# Shaping an antibody Fv against a HEPN domain protein

Our target is a HEPN domain-containing protein from the TACK group: MRSLSKTEELAIYSFIAYLASSARGLLIEPQIYGPFRCLDAISRFIDLLGKLGISSMYLNELKEDIDKGKYLLLYDEDKFKEFIINLNVRLAKKIKEYLSL

Our starting antibody Fv is: VH: DVQLQESGPSLVKPSQTLSLTCSVTGDSSGFYAWSWIRKFPGNRLEYMGYVFFWGYPGYNPSLKSRISITRDTSKNQYYLDLNSVTTEDTATYYCANFANGYWGQGTLVTVSA VL: DIVLTQSPATLSVTPGNSVSLSCRASQSIDNYLHWYQQKSHESPRLLIKADNKRASGIPSRFSGSGSGTDFTLSINSVETEDFGMYFCQQYSDNSLTFGGGTKLEIK

Folding the sequences together gives this model.
Amino acid sequence: MRSLSKTEELAIYSFIAYLASSARGLLIEPQIYGPFRCLDAISRFIDLLGKLGISSMYLNELKEDIDKGKYLLLYDEDKFKEFIINLNVRLAKKIKEYLSL
Amino acid sequence: DVQLQESGPSLVKPSQTLSLTCSVTGDSSGFYAWSWIRKFPGNRLEYMGYVFFWGYPGYNPSLKSRISITRDTSKNQYYLDLNSVTTEDTATYYCANFANGYWGQGTLVTVSA
Amino acid sequence: DIVLTQSPATLSVTPGNSVSLSCRASQSIDNYLHWYQQKSHESPRLLIKADNKRASGIPSRFSGSGSGTDFTLSINSVETEDFGMYFCQQYSDNSLTFGGGTKLEIK
């Protein structure tokens, strides 16, 4: 088990603080902001993993797709909702692959 | 039932900051993001950036060093600041909510000495 | 960035006839395309979203088709109120680019 550097600890605490701040904000924000916040959190988590030396082609592609998909709310709320549904299907399939191994 | 109106100066000198306000009236519940677009002479449209009503902004990379988009939710107003303007920034400026297809009337801003 | 090329630049038509306006993307954008109309001295108006879905209040003579890189806006039986500029816009990525427009004018 390796020790975390000060830079790595800062990145972890910053991400936790982002989630905590998001939770506080969602007490009063419109419901649709919750899904956007969750997608943004996934993107930031993948960034955090990169700072910790954890990456993969799958994670990089997922982040790219999420960064595009979260902005669909600007232009097409129906596509934004479809993106979220499809994202959940995609992730469920990926997790199932690991469970069958 | 939602109206968007741009306001601000029609003439700005080079090197100054162009500041515009988008005032939103009517029932804007369910409208989550507001964008700024400009139309140059010759009808070319350029997306400038957006702000979500909760304050999260994004900008066209070509403008990233000069642009700021902010909001005041108590006034239901959305603001564009474009720094260090040149005559090439002369355009008609629009605010819009793209998801619901609402655009303001546009305001012509001329950048001239 | 994704470039949208609209053609023709100008299209002259007699009212009552039908027309097609082209928008071509430099790379696939699936169906992530909007069409806008802008009449003289008016703000842009959303016509078609997601390639082929008419926006609220848009007459059925307007339709969109295509996918990937080639998109068409069709206006069946053009009316005098339809003259003006037509723009396509992609939202497949964060560049959010517009086409150069097609001017629809009376022949």

The site is mostly helical, spanning target residues I28 to R37 and K68 to K79. We number sequentially along each chain; binder residues are marked heavy or light, and unmarked residues are the target's. Nothing here is measured: structures and binding effects are computational predictions. Each step mutates the template, our best design so far.

## Heavy F52L and F98M

Our predicted summary for heavy F52L with F98M: a neutral change. In CDR-H2, leucine keeps the ring's contact with F36 but loses L73 and L74. In CDR-H3, methionine takes over against Y75. We keep the template.

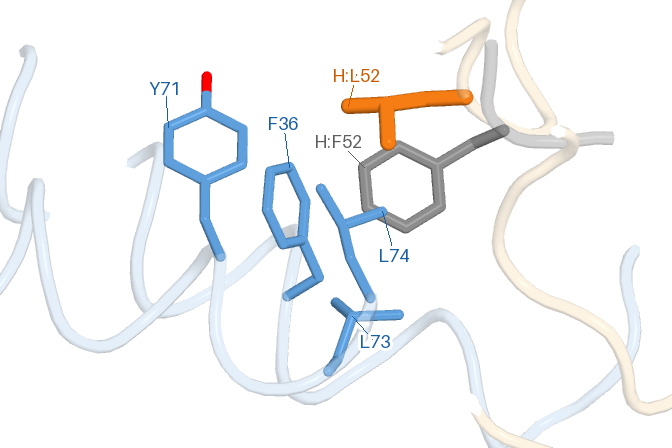
Heavy F52L near F36, L73 and L74, with the old side chain gray, the new one orange and target residues blue. Throughout, dashed lines are the polar contacts of just the one model drawn; the text goes by what most predictions agree on, which may be fewer bonds.

## Light A50V

Our model suggests that light A50V leaves recognition about the same. In CDR-L2, valine leans on D76 and K79, which alanine only grazes. Light D51 gains a salt bridge to K79, but light N31 and H34 lose hydrogen bonds, perhaps cancelling the benefit.

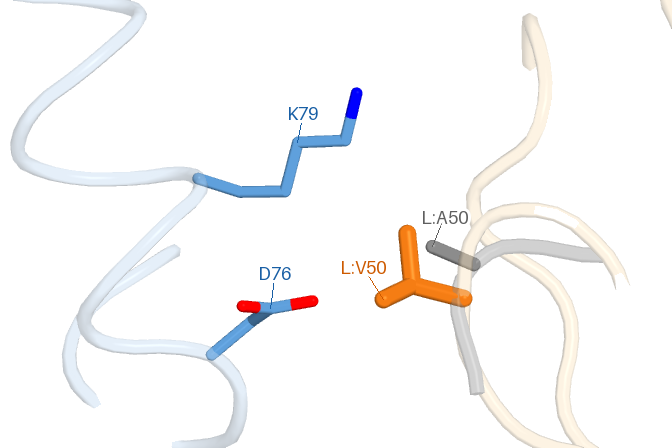
Light A50V beside D76 and K79.

## Heavy F53W

For heavy F53W, the predicted call is neutral. The larger CDR-H2 ring keeps P30 and reaches E29, while light D93 pairs with K68. These additions bring no clear gain, so phenylalanine stays.

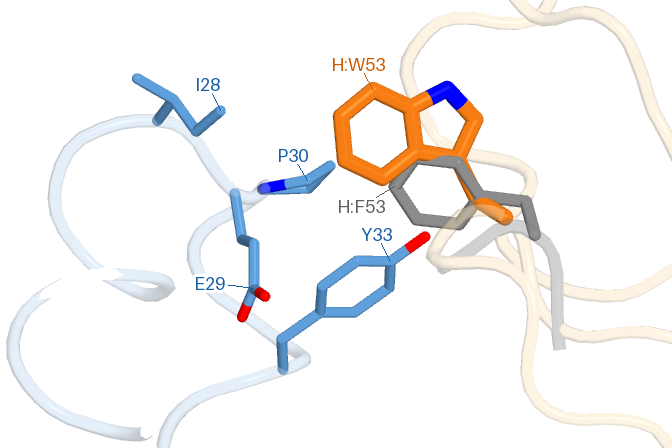
Heavy F53W with I28, E29, P30 and Y33.

## Heavy W54M

Heavy W54M is expected to make the binder superior to the template. This CDR-H2 position gives up a hydrogen bond to Y33, still rests against Y33 and F36, and reaches R37. A flexible nonpolar chain may fit here more easily than a rigid ring. We carry it forward.

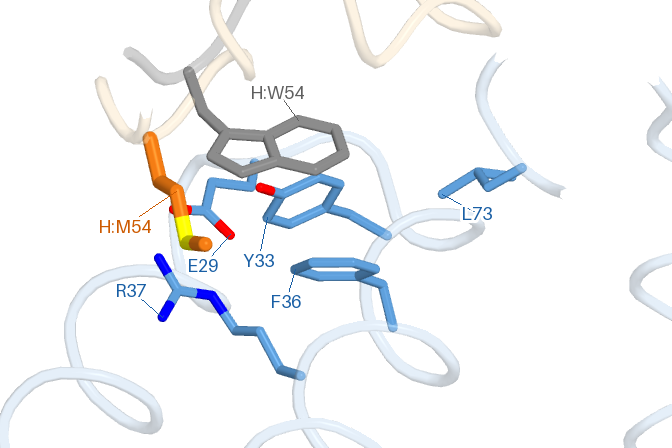
Heavy W54M among Y33, F36 and R37.

## Light N94V and L96S

Light N94V with L96S comes out as a predicted improvement. In CDR-L3, valine stays against Y71 and hydrogen-bonds to Y75 through its backbone, while serine keeps leucine's contact with Y75. Smaller or less polar neighbors may suit these tyrosines, but we cannot divide the credit. Both join the template.

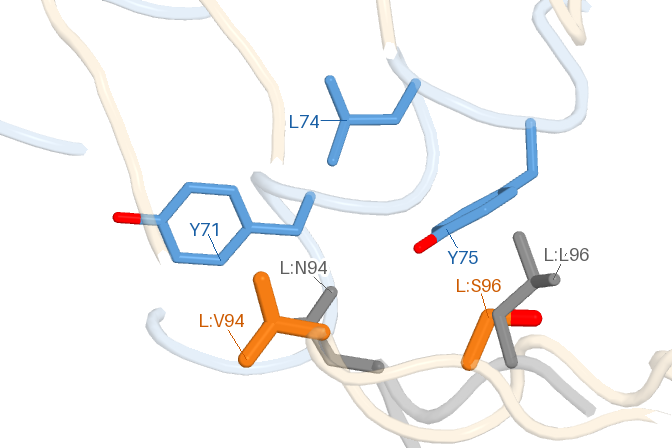
Light N94V and L96S beside Y71, L74 and Y75.

## Heavy F98M and A99N

The model suggests that heavy F98M with A99N hardly affects recognition. Methionine again covers Y75. Asparagine preserves CDR-H3's backbone hydrogen bond with L74, touches Y75 and bonds to the E77 backbone. The richer contacts do not explain the flat result, and we keep neither mutation.

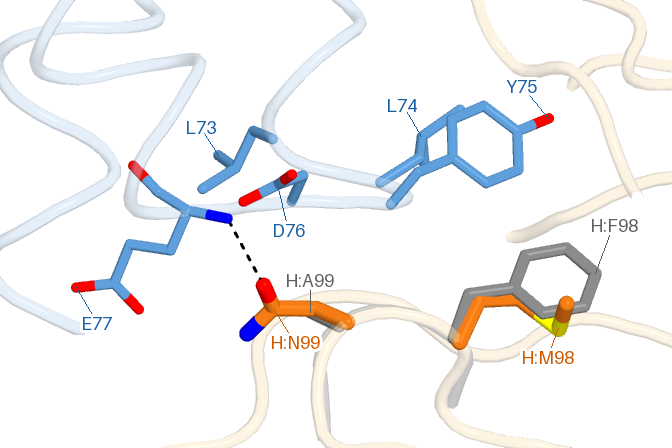
Heavy A99N and F98M near L74, Y75 and E77.

## Heavy F31S and light S95F

For heavy F31S with light S95F, the computed call is favorable, and both enter the template. CDR-H1 loses a faint contact with P30, CDR-L3 gains a faint one with Y75, and heavy A99 settles against Y75. Such small shifts leave the gain largely unexplained.

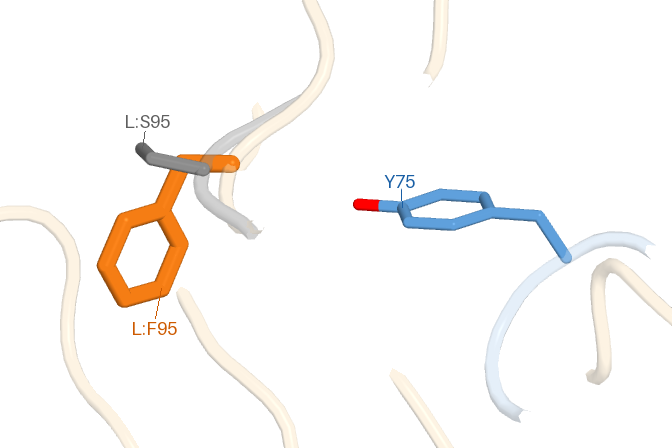
Light S95F near Y75.

## Heavy F53Y, heavy A99S and light S96A

Heavy F53Y, heavy A99S and light S96A leave predicted binding on par with the template. Tyrosine repeats phenylalanine's contacts with P30 and Y33. Heavy S99 keeps the L74 bond but slips off Y75, and light A96 still holds Y75. The hydrogen bonds here use the binder's backbone, which probably explains the tolerance.

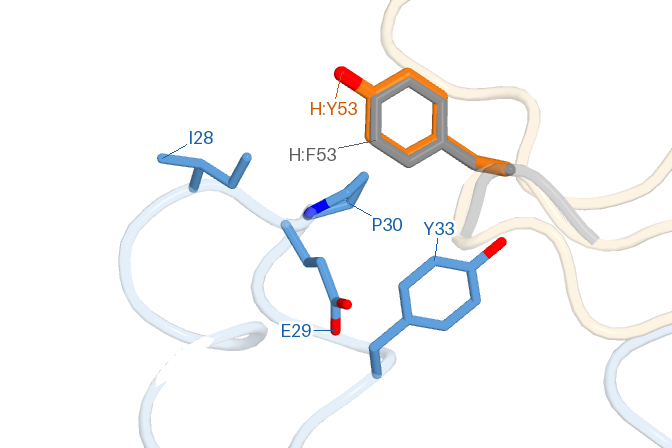
Heavy F53Y beside P30 and Y33.

## Heavy A99N and light N31T

Our predicted summary for heavy A99N with light N31T: an improvement. Asparagine bonds to the E77 backbone in place of alanine's contacts with L74 and Y75. In CDR-L1, threonine only brushes K79, losing a hydrogen bond, while heavy Y56 gains one to R37. Heavy A99N brought no gain in different company, so we cannot credit it alone. Both go forward.

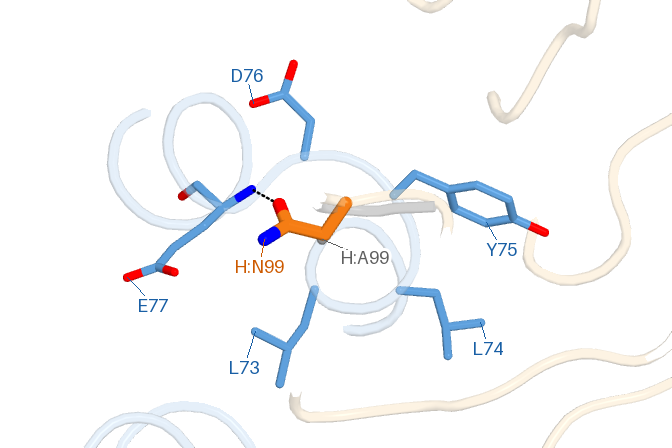
Heavy A99N alongside L74, Y75 and E77.

## Heavy Y50R and F98I

Our model suggests that heavy Y50R with F98I severely hinders recognition. Arginine in CDR-H2 still meets Y71 and L74, and isoleucine still meets Y75. Burying a charge on this nonpolar patch is a plausible cost, though branched isoleucine may also fit poorly. We discard both.

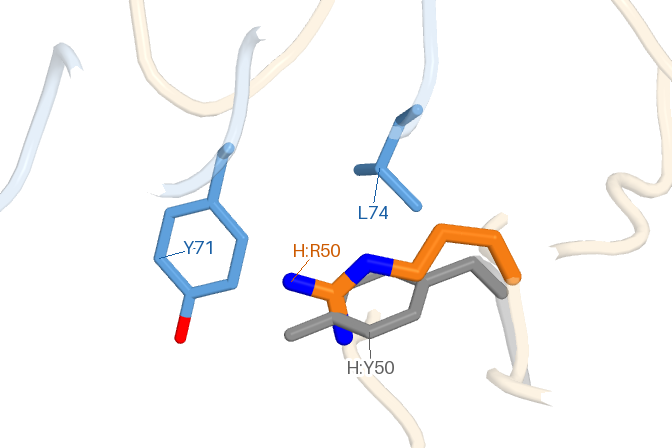
Heavy Y50R against Y71 and L74.

## Light Y32V and Y91F

For light Y32V with Y91F, the predicted call is unfavorable. The CDR-L1 tyrosine spans L72 and K79, whereas valine scarcely reaches L72. In CDR-L3, phenylalanine retains L72 and Y75 and adds D76. The lost reach at light 32 looks the likelier cause, and the template stands.

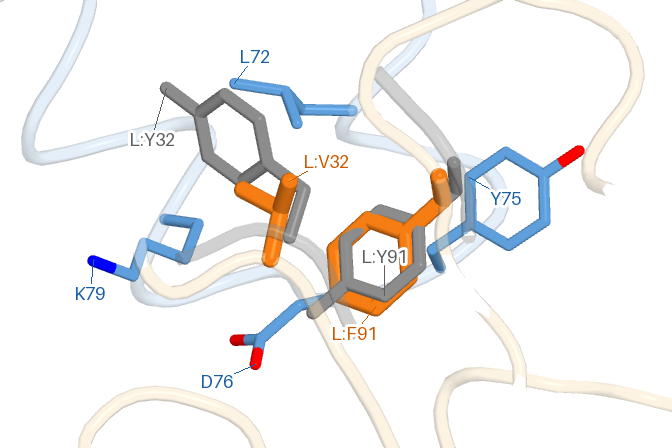
Light Y91F and Y32V with L72, Y75, D76 and K79.

## Light D51E and Y91F

Light D51E with Y91F is expected to match the template, so neither stays. In CDR-L2, glutamate loses aspartate's salt bridge to K79 but also escapes the like-charged E82. Phenylalanine again lies against L72, Y75 and D76, and its tolerance here strengthens our suspicion of light Y32V.

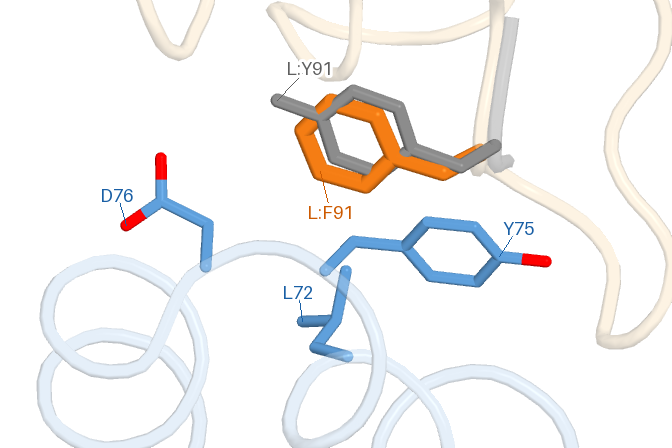
Light Y91F beside L72, Y75 and D76.

## Light H34L and D51W

Light H34L with D51W amounts to a predicted neutral change. Histidine in CDR-L1 only skims Y75 and D76, and neither replacement stays in touch with the target. Once more, the K79 salt bridge seems dispensable. The template is unchanged.

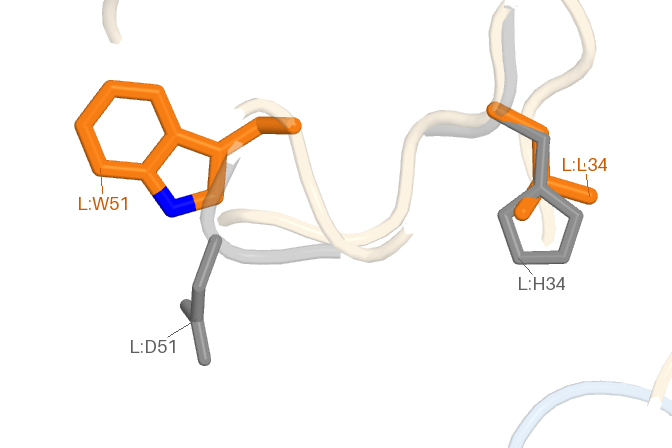
Light D51W and H34L, with the old binder laid onto the new pose and no target residue close enough to draw.

## Heavy Y32H, F52L and F98M

The model suggests that heavy Y32H, F52L and F98M together enhance recognition, and we adopt all three. In CDR-H1, histidine keeps P30, I32 and Y33 and adds L73. Leucine retains Y33 and F36 but releases L73 and L74, while methionine holds Y75. Heavy Y50 also gains a hydrogen bond to Y71. Heavy F52L and F98M were neutral earlier, which points toward histidine, perhaps using room that leucine frees, but the template has changed since then.

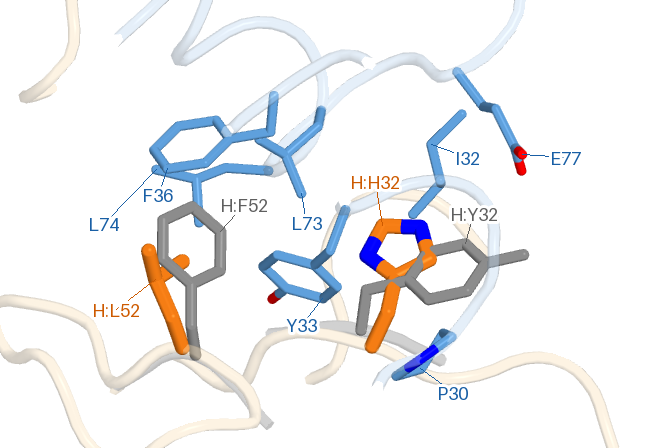
Heavy Y32H and F52L among P30, I32, Y33, F36 and L73.

## Heavy M54D and light S96V

For heavy M54D with light S96V, the computed call is unfavorable. Aspartate gains a hydrogen bond to Y33 and a salt bridge to R37, yet heavy H32 loses its packing against P30 and Y33. Valine still touches Y75 but drops the backbone hydrogen bond. Either mutation could be responsible, and we keep neither.

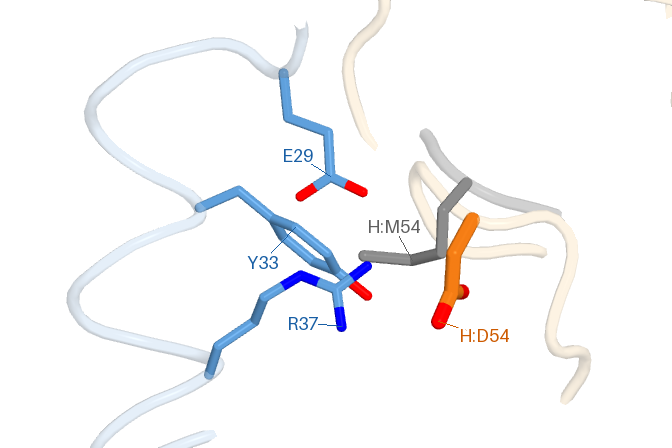
Heavy M54D with E29, Y33 and R37.

## Heavy M54D and N99S

Heavy M54D with N99S is expected to be inferior to the template. Aspartate again pairs with R37, but sits near the negative E29, and heavy H32 and F53 lose their backbone bonds to Y33. Serine keeps L74 and Y75 but loses E77. With aspartate in both setbacks, we suspect that its charge unsettles the packing around Y33.

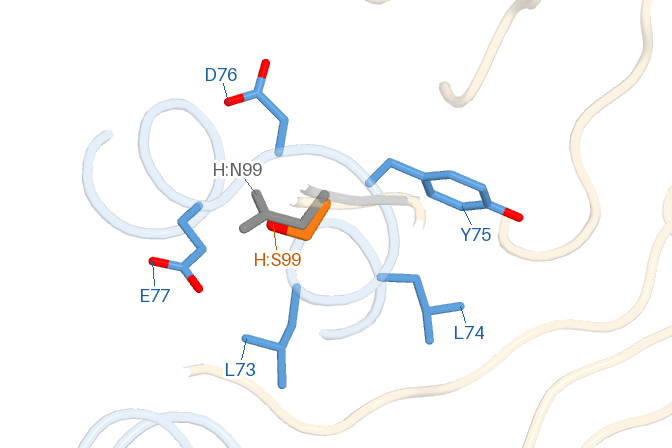
Heavy N99S near L74, Y75 and E77.

## Light Y32E, A50M and Y91D

Our predicted summary for light Y32E, A50M and Y91D: a large setback. The model cannot place this binder reliably, so we have no new contacts to read. In the template, the tyrosines cover L72, Y75, D76 and K79, and alanine sits against K79. Swapping rings for acids probably removes packing and may repel D76, though methionine could contribute too.

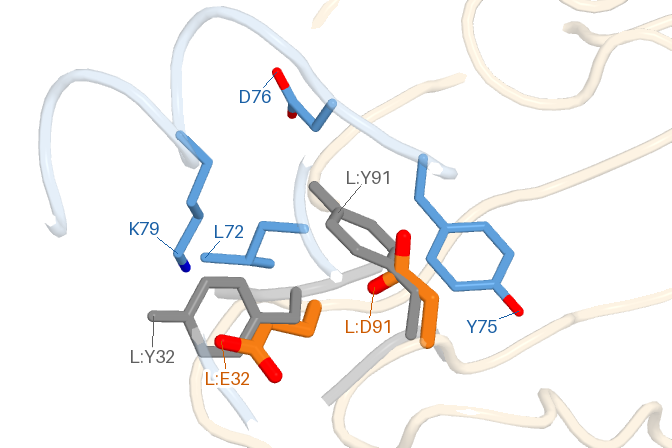
Light Y91D and Y32E with L72, Y75, D76 and K79.

## What this target wants

Our best design carries heavy F31S, Y32H, F52L, W54M, F98M and A99N, with light N31T, N94V, S95F and L96S. It is predicted to bind far better than the start, with a confidently modelled interface.

Its sequence is: VH: DVQLQESGPSLVKPSQTLSLTCSVTGDSSGSHAWSWIRKFPGNRLEYMGYVLFMGYPGYNPSLKSRISITRDTSKNQYYLDLNSVTTEDTATYYCANMNNGYWGQGTLVTVSA VL: DIVLTQSPATLSVTPGNSVSLSCRASQSIDTYLHWYQQKSHESPRLLIKADNKRASGIPSRFSGSGSGTDFTLSINSVETEDFGMYFCQQYSDVFSTFGGGTKLEIK

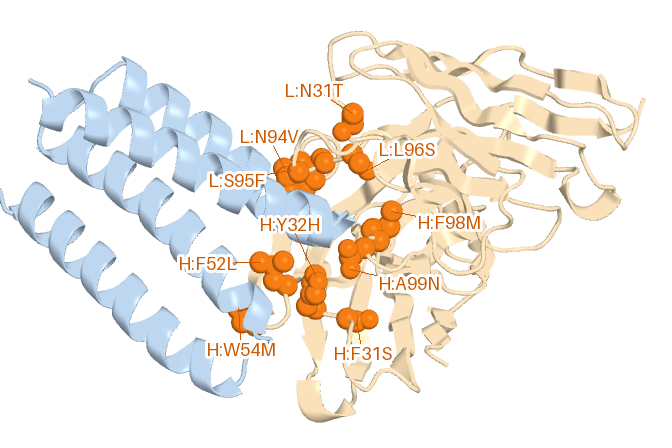
The final complex, with the target pale blue, the binder pale orange and side chains changed from the start as orange spheres.

The predictions favor enclosing Y75 and its neighbors with uncharged side chains. That means rings at heavy 50, light 32 and light 91, methionine or phenylalanine at heavy 98, valine at light 94 and a small residue at light 96. Asparagine at heavy 99 reaches the target's backbone at E77, while its own backbone bonds to L74.

Around P30, Y33 and F36, they favor histidine at heavy 32 paired with leucine at heavy 52, an aromatic at heavy 53 and methionine at heavy 54. Light 34 and 51 appear forgiving.

Most of these preferences come from combined mutations, so they remain inferences. The predictions argue against shrinking light Y32, replacing the central tyrosines with charged residues, and trading heavy M54 for an acid, even when it offers a salt bridge.